# Swaps in an antibody Fv against SdpR

The binder covered a mostly helical surface of SdpR, a bacterial transcriptional repressor. The patch centred on one helix and the loop leading into it, with neighbouring helices and a strand at its edges.

Target sequence: MIVTAQAQTDVFRAIADPTRRALLDLLRTGDRTVNELAEPFDMSRPAISQHLRLLLEARLVAVRKEGRQRRYRLNGAAIARVARWAGKFDDTAVKTRKKR

Starting Fv: VH: QVQLQETGGGLVQPGASMKLSCKASGFSITSYDIYWVRQRPGQGLEWVAWISASTGETDYNDKVKGRATITRDTSSNTAYLQMSSLTSEDTAVYYCARLHPAYDYWGQGTTVTVSS VL: DIVLTQTPLTLPVSPGQRATISCRASQSLESSGLNYLQWYQQKPGQPPKLLVYWASKLASGVPARFSGSGSGTDFTLTIHPVEPEDFATYFCQQDLRLPLTFGGGTKLEIK

Backbone model:
Amino acid sequence: MIVTAQAQTDVFRAIADPTRRALLDLLRTGDRTVNELAEPFDMSRPAISQHLRLLLEARLVAVRKEGRQRRYRLNGAAIARVARWAGKFDDTAVKTRKKR
Amino acid sequence: QVQLQETGGGLVQPGASMKLSCKASGFSITSYDIYWVRQRPGQGLEWVAWISASTGETDYNDKVKGRATITRDTSSNTAYLQMSSLTSEDTAVYYCARLHPAYDYWGQGTTVTVSS
Amino acid sequence: DIVLTQTPLTLPVSPGQRATISCRASQSLESSGLNYLQWYQQKPGQPPKLLVYWASKLASGVPARFSGSGSGTDFTLTIHPVEPEDFATYFCQQDLRLPLTFGGGTKLEIK
């Protein structure tokens, strides 16, 4: 299996965009259809679909068939990678900035 | 290899109907939205229709709304565009496409000529 | 409908020179810092080919001599240096709002 930054959408690139972060935020509280995800945004459904495609390719979300609908859900494992990277700086900052 | 191929064009009389096919290979039409875009002779590009990969929701250019229907058959991995009440303004090359975000794929187009 | 106005309609250049093509939108194409504007290249008898998406991101396989810039209502495609294979018609396209709309095109011609 070939795994490169170019062969898979980079999680960091995928979350850099505010619209994609807002889509992920909506999924924190439950699985949602495309229509439910698109509703709060003032943009075309095709534009939302493009963002969801990037989130799928980065494995930040997964989609399942539910009857005639598709439901998106958050993939916590991919998010945890970002949290672990960011957490390195919290530990370093706390330890190096402790003062009396 | 990702490919899209349109068929179903040809010469039609005004007022007739047409049904164009867009055969996809190398990807599933349930994973990527499909667009129909047309180009009149010597002119620019005009969006015609869109179908959502995930929901099957559709939308249409106002010029074709009410007389156009986009559908798909997932078992044959084929999208369709059916239009009725054709006029000379519908004469164009019709493309089906899978558009960005990172790159797109277009068919070679199929030509519809609505003769007087 | 968002109208995209391209200038110039025809742009004569010599190979090796810089070509600059403008697209102006009748409404802002920006939402949350991203601009929903694409650039396409089209040669006679061929389908369009994506060059740039979201104003400034190069599509896969597109040479670095192509670049997109701009935000809001004003966008630019730059080709530098122009190569012989770049003589074609260029279209901008927006997908922030339905209906999806295209600019009228700019024909890049050999001077």
């Amino acid at each position: 299996m070939i795994v490169t930054a170019q062969a898979q959408t980079d999680v960091f690139r995928a979350i850099a965009d505010p619209t994609r972060r807002a889509l992920l935020d909506l999924l924190r509280t439950g699985d949602r259809t495309v229509n439910e995800l698109a509703e709060p945004f003032d943009m075309s459904r095709p534009a939302i679909s493009q963002h969801l495609r990037l989130l799928l390719e980065a494995r930040l979300v997964a989609v399942r068939k539910e009857g005639r609908q598709r439901r998106y859900r958050l993939n916590g494992a991919a998010i945890a990678r970002v949290a672990r990277w960011a957490g390195k700086f919290d530990d370093t900052a706390v330890k190096t900035r402790k003062k009396r | 290899q990702v490919q899209l191929q349109e068929t179903g064009g040809g010469l039609v009389q005004p007022g007739a109907s047409m049904k164009l096919s867009c055969k996809a290979s190398g990807f599933s039409i349930t994973s990527y939205d499909i667009y129909w875009v047309r180009q009149r002779p010597g002119q620019g590009l005009e969006w015609v229709a869109w179908i959502s990969a995930s929901t099957g929701e559709t939308d249409y250019n106002d010029k074709v709304k009410g007389r156009a229907t986009i559908t798909r058959d997932t078992s044959s991995n084929t999208a369709y565009l059916q239009m009725s009440s054709l006029t000379s303004e519908d004469t164009a090359v019709y493309y089906c496409a899978r558009l960005h975000p990172a790159y797109d794929y277009w068919g070679q187009g199929t030509t519809v000529t609505v003769s007087s | 409908d968002i109208v995209l106005t391209q200038t110039p309609l025809t742009l004569p250049v010599s190979p090796g020179q810089r070509a600059t093509i403008s697209c102006r939108a009748s409404q802002s194409l920006e939402s949350s810092g991203l601009n929903y504007l694409q650039w396409y290249q089209q040669k006679p008898g061929q389908p369009p080919k994506l060059l740039v998406y979201w104003a400034s991101k190069l599509a896969s396989g597109v040479p670095a001599r192509f670049s997109g810039s701009g935000s809001g209502t004003d966008f630019t495609l730059t080709i530098h240096p122009v190569e012989p294979e770049d003589f074609a018609t260029y279209f901008c396209q927006q997908d922030l709002r339905l209906p999806l709309t295209f600019g009228g095109g700019t024909k890049l011609e050999i001077k």

Every structure here was predicted, and each verdict on binding came from computational assessment of the interface, not from experiment. Binder residues carry H: (heavy chain) or L: (light chain), while target residues have no prefix. Numbering runs sequentially along each chain and follows no antibody scheme. Each variant was built on the running best and compared with it, beginning with the starting design.

## L:L96V

L:L96V was predicted to impair binding severely. In CDR-L3, the leucine had rested against M43 and shared a backbone-to-backbone hydrogen bond with S44. The variant could not be placed confidently, perhaps because the shorter, β-branched valine fitted this loop pairing poorly.

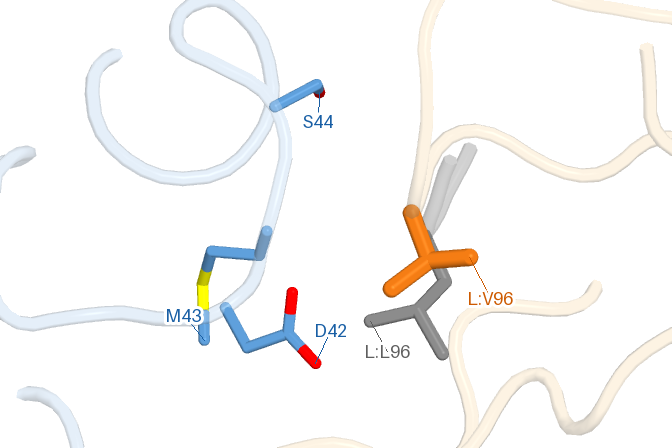
L:L96V beside D42, M43 and S44, with the old side chain gray, the new one orange and target residues blue. Throughout, dashed lines are the polar contacts of just the one model drawn; the text follows the consensus of the predictions, so the two can differ.

## H:D33R

This CDR-H1 swap was predicted to be highly damaging. The aspartate had hydrogen-bonded to S49, and no reliable complex emerged with arginine. A long, positive side chain probably suited neither that short polar contact nor the nearby R45.

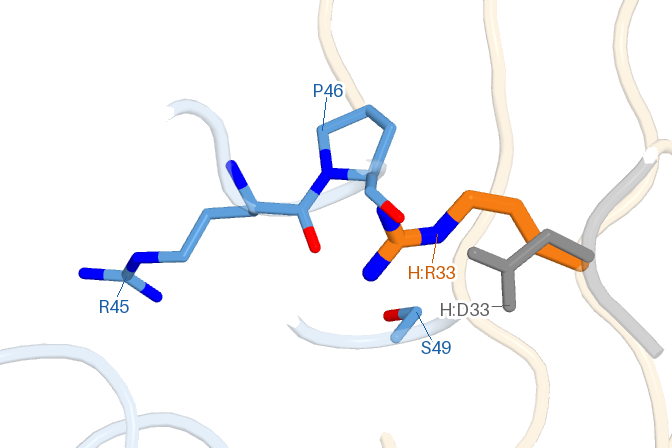
H:D33R laid onto the earlier pose, near R45, P46 and S49.

## L:R97Y

Tyrosine at L:97 was predicted to weaken binding greatly. The CDR-L3 arginine had lain against D42, formed a salt bridge with it and hydrogen-bonded to its backbone. Losing that charge pairing may explain why the binding mode became uncertain.

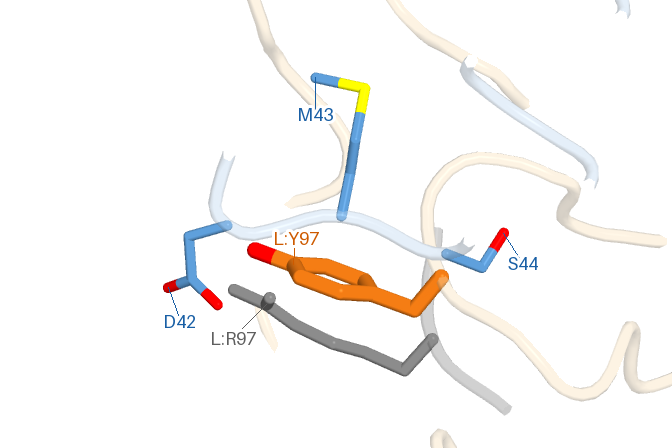
L:R97Y superposed on the earlier pose, with D42, M43 and S44.

## L:D95E

Though conservative, L:D95E was predicted to impair binding sharply. This CDR-L3 aspartate had made a backbone hydrogen bond to S44, and the variant had no dependable placement. That contact does not explain why one extra methylene cost so much.

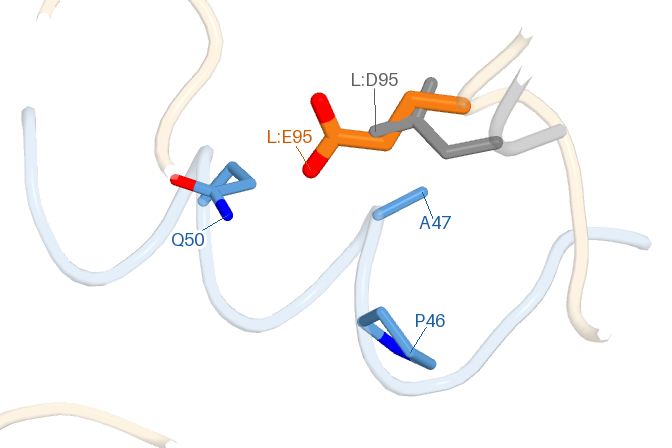
L:D95E laid onto the earlier pose, near P46, A47 and Q50.

## L:W54Y

The prediction for L:W54Y was a large loss of binding. The CDR-L2 tryptophan had leaned on H51 and L54 of the central helix. Tyrosine kept an aromatic ring, yet the model settled on no trustworthy arrangement, leaving the cause unclear.

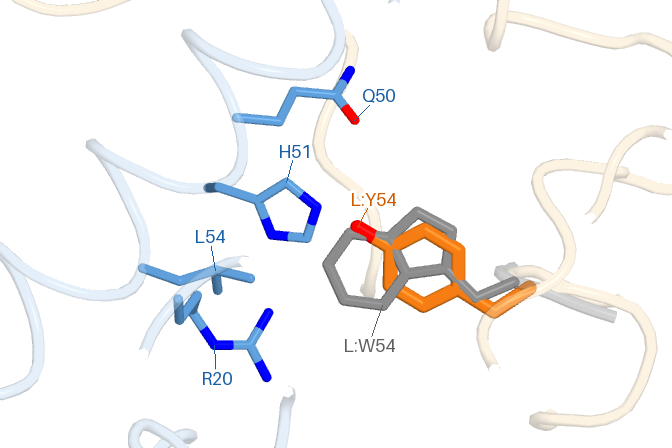
L:W54Y with R20, Q50, H51 and L54.

## H:W50V

H:W50V was predicted to be very damaging. The indole in CDR-H2 had covered R45 and P46 at the start of the helix. Valine probably offered too little surface to replace it, and the complex could not be modelled with confidence.

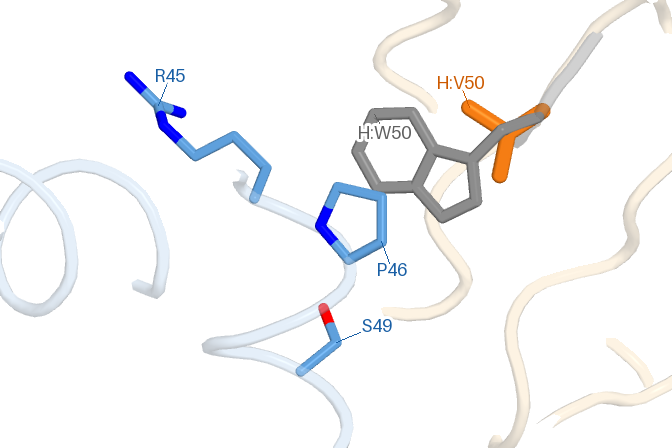
H:W50V overlaid on the earlier pose, beside R45, P46 and S49.

## H:S54F, H:T55W, H:H100P and L:Y36W

Together these swaps were predicted to impair binding heavily. In CDR-H2, H:S54 had grazed V34, R70 and Y72, while H:T55 had rested on V34. H:H100 in CDR-H3 had lain against Q50 with a backbone hydrogen bond. L:Y36 in CDR-L1 had contacted M43, A47 and H51, hydrogen-bonding to the histidine. No credible pose remained. Added bulk or proline's constrained backbone could have been responsible, but no swap was isolated.

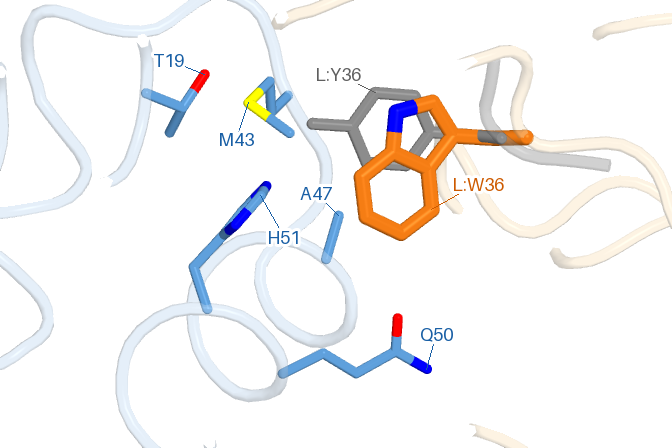
L:Y36W among T19, M43, A47, Q50 and H51.

## L:L96E

Glutamate at L:96 was predicted to be strongly damaging. It put a charge where leucine had met the nonpolar M43, close to the acidic D42. Either mismatch might account for the lack of a convincing complex.

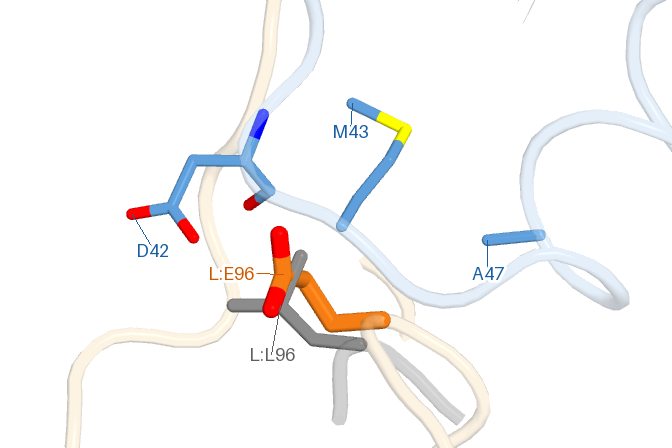
L:L96E laid onto the earlier pose, near D42, M43 and A47.

## H:Y32F, H:S54G, L:L34W and L:R97E

Predicted binding fell steeply with this combination. H:Y32 in CDR-H1 had lain along R53 and hydrogen-bonded to E57, which phenylalanine's side chain cannot do. H:S54 had made only glancing contacts, as had L:L34 with D17 and H51. L:R97E reversed the charge facing D42, a plausible culprit, although the uncertain pose could not be assigned to any single swap.

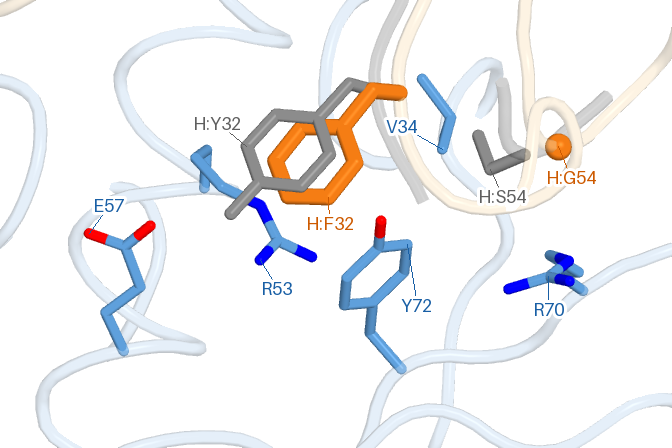
H:Y32F and H:S54G superposed on the earlier pose, with V34, R53, E57, R70 and Y72.

## L:L34Q

L:L34Q was predicted to improve binding. Where the CDR-L1 leucine had only brushed D17 and H51, glutamine hydrogen-bonded to D17. An amide able to donate to this acidic loop residue apparently outweighed the loss of contact between L:S32 and P18. The variant became the running best.

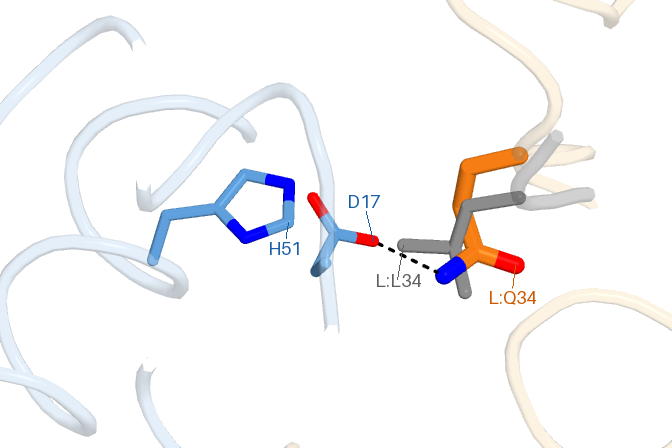
L:L34Q beside D17 and H51.

## L:W54I

Isoleucine at L:54 was predicted to impair binding badly. Tryptophan's contacts with H51 and L54 gave way to an unresolved binding mode. A branched aliphatic group may have been a poor substitute for a flat ring against the histidine.

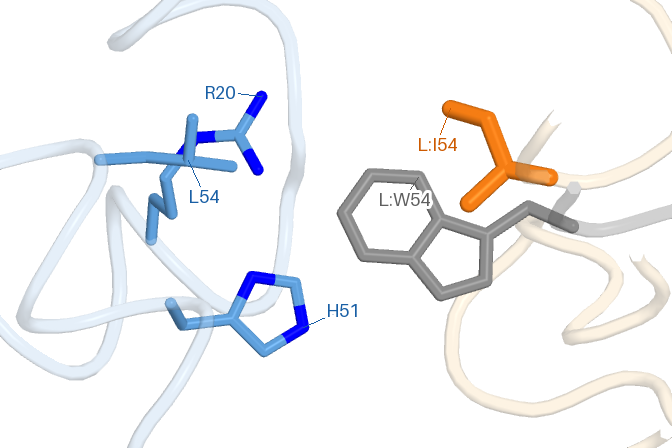
L:W54I near R20, H51 and L54.

## H:D33S, L:D95Y, L:L96K and L:L98T

This set was predicted to be severely damaging. It changed the partner of S49 along with the CDR-L3 residues that had bonded to S44 and nestled against M43 and P46. No reliable placement survived. Lysine and threonine made nonpolar contact sites more polar, but their individual effects could not be separated from the rest.

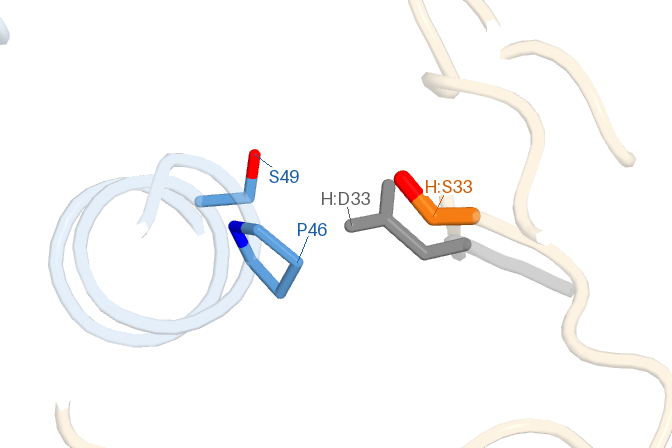
H:D33S laid onto the earlier pose, beside P46 and S49.

## L:Y36I

A large drop in binding was predicted for L:Y36I. Tyrosine had spanned M43 and A47 while hydrogen-bonding to H51. Isoleucine has neither that reach nor a hydroxyl, which probably explains why the variant could not be positioned confidently.

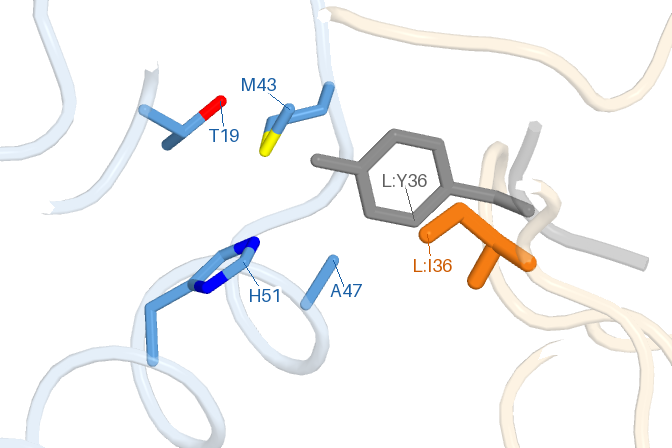
L:Y36I among T19, M43, A47 and H51.

## L:L96F

L:L96F was predicted to impair binding substantially. Phenylalanine kept the M43 contact and the backbone pairing with S44, and also touched D42, but the pose shifted. Taken with valine and glutamate, this suggested that the site favored leucine's particular shape as well as its nonpolar character.

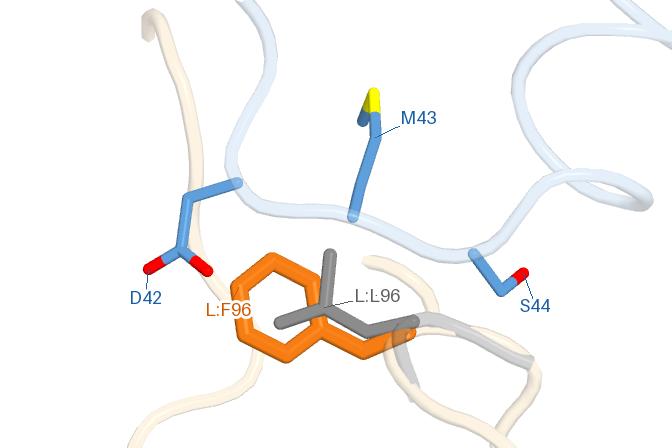
L:L96F with D42, M43 and S44.

## L:R97I

This swap was predicted to be very damaging. Isoleucine could reproduce neither arginine's salt bridge to D42 nor its side-chain hydrogen bonding, and no dependable complex formed. As with tyrosine, a neutral replacement seemed inadequate opposite the acidic residue.

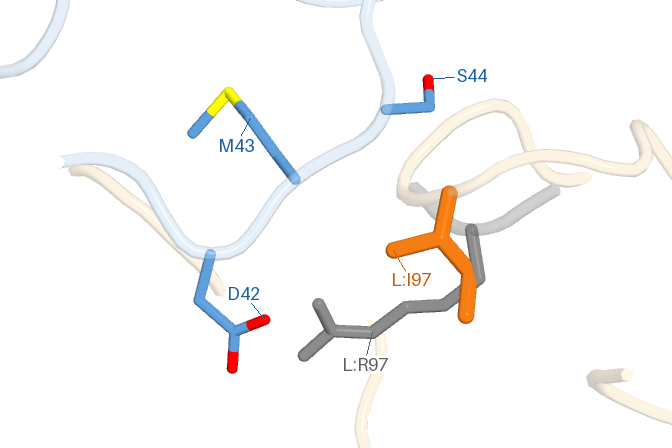
L:R97I overlaid on the earlier pose, near D42, M43 and S44.

## L:L98R

Arginine at L:98 was predicted to impair binding greatly. Leucine had sat against P46, whereas the variant adopted a different pose in which arginine merely skimmed R28. A long, charged side chain was probably ill suited to the proline's nonpolar ring.

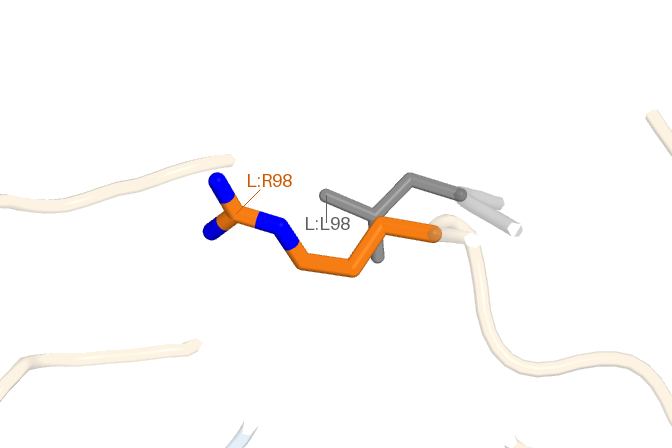
L:L98R, with the old binder laid onto the new pose and no target residue close enough to draw.

## L:W54Y with L:Q34 present

On this background, L:W54Y was predicted to be advantageous. Tyrosine kept the H51 contact and gave up L54, while L:Y36 gained packing against H51. The same swap had fared far worse before L:L34Q, so its effect appeared to depend on context, though the contacts did not fully explain the reversal. This variant became the running best.

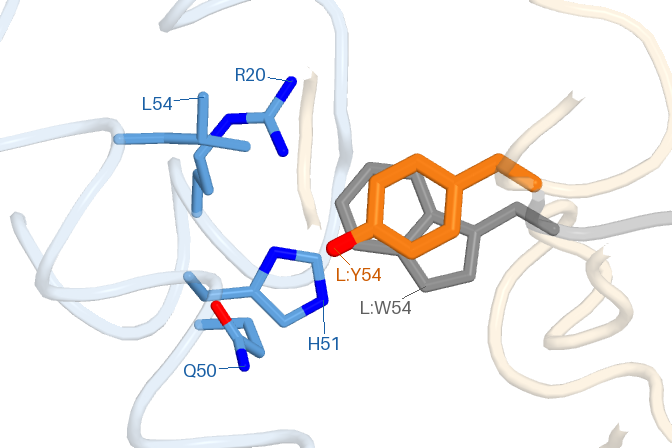
L:W54Y beside R20, Q50, H51 and L54.

## H:S52F, H:H100D, L:Y54W and L:D95S

These swaps together were predicted to improve binding, and all were carried forward. In CDR-H2, H:S52 had lacked a steady contact, whereas phenylalanine settled against V34 and S49. Tryptophan at L:54 again reached both H51 and L54, and L:S95 preserved the backbone hydrogen bond to S44.

H:H100, by then scarcely touching Q50, became an aspartate close to the like-charged E57. H:Y35 also lost its hydrogen bond to Q50, and H:E57 its packing on R45. The added aromatic contacts may have outweighed these costs, but no swap could be credited alone.

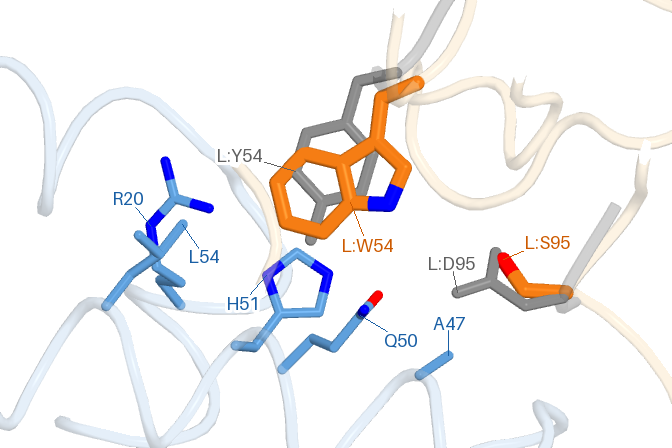
L:Y54W and L:D95S with R20, A47, Q50, H51 and L54.

## The resulting design

The last variant was the best overall, with a confidently modelled interface and far better predicted binding than the start. Its net changes were H:S52F, H:H100D, L:L34Q and L:D95S.

Final Fv: VH: QVQLQETGGGLVQPGASMKLSCKASGFSITSYDIYWVRQRPGQGLEWVAWIFASTGETDYNDKVKGRATITRDTSSNTAYLQMSSLTSEDTAVYYCARLDPAYDYWGQGTTVTVSS VL: DIVLTQTPLTLPVSPGQRATISCRASQSLESSGQNYLQWYQQKPGQPPKLLVYWASKLASGVPARFSGSGSGTDFTLTIHPVEPEDFATYFCQQSLRLPLTFGGGTKLEIK

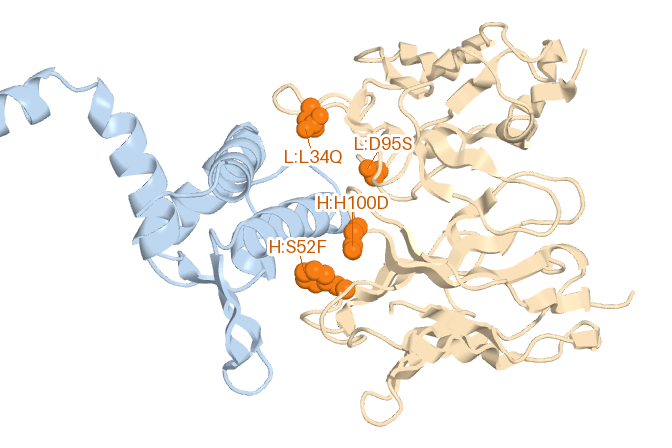
The whole final complex, with the target pale blue, the binder pale orange and side chains that differ from the start as orange spheres.

## What SdpR wants from a binder

At the D42–S44 loop, the predictions favored arginine at L:97 opposite D42 and leucine at L:96 against M43, with backbone hydrogen bonds to S44. L:95 accommodated aspartate or, within a combination, serine.

Along the helix, they favored broad rings and nonpolar cover: H:W50 over R45 and P46, L:L98 on P46, L:Y36 across M43, A47 and H51, and an aromatic at L:54. Tryptophan appeared there in the best design, while tyrosine depended on background. Polar partners completed the patch, with H:D33 for S49 and L:Q34 for D17, the latter supported by a single swap. H:F52 against V34 looked promising but was never isolated.

The predictions argued against removing the positive charge facing D42, reshaping L:L96, lengthening L:D95 to glutamate, trading contacting aromatics for branched aliphatics, or placing arginine at H:33 or L:98. The acidic H:D100 near E57 remained a possible liability and should not be copied as an established benefit.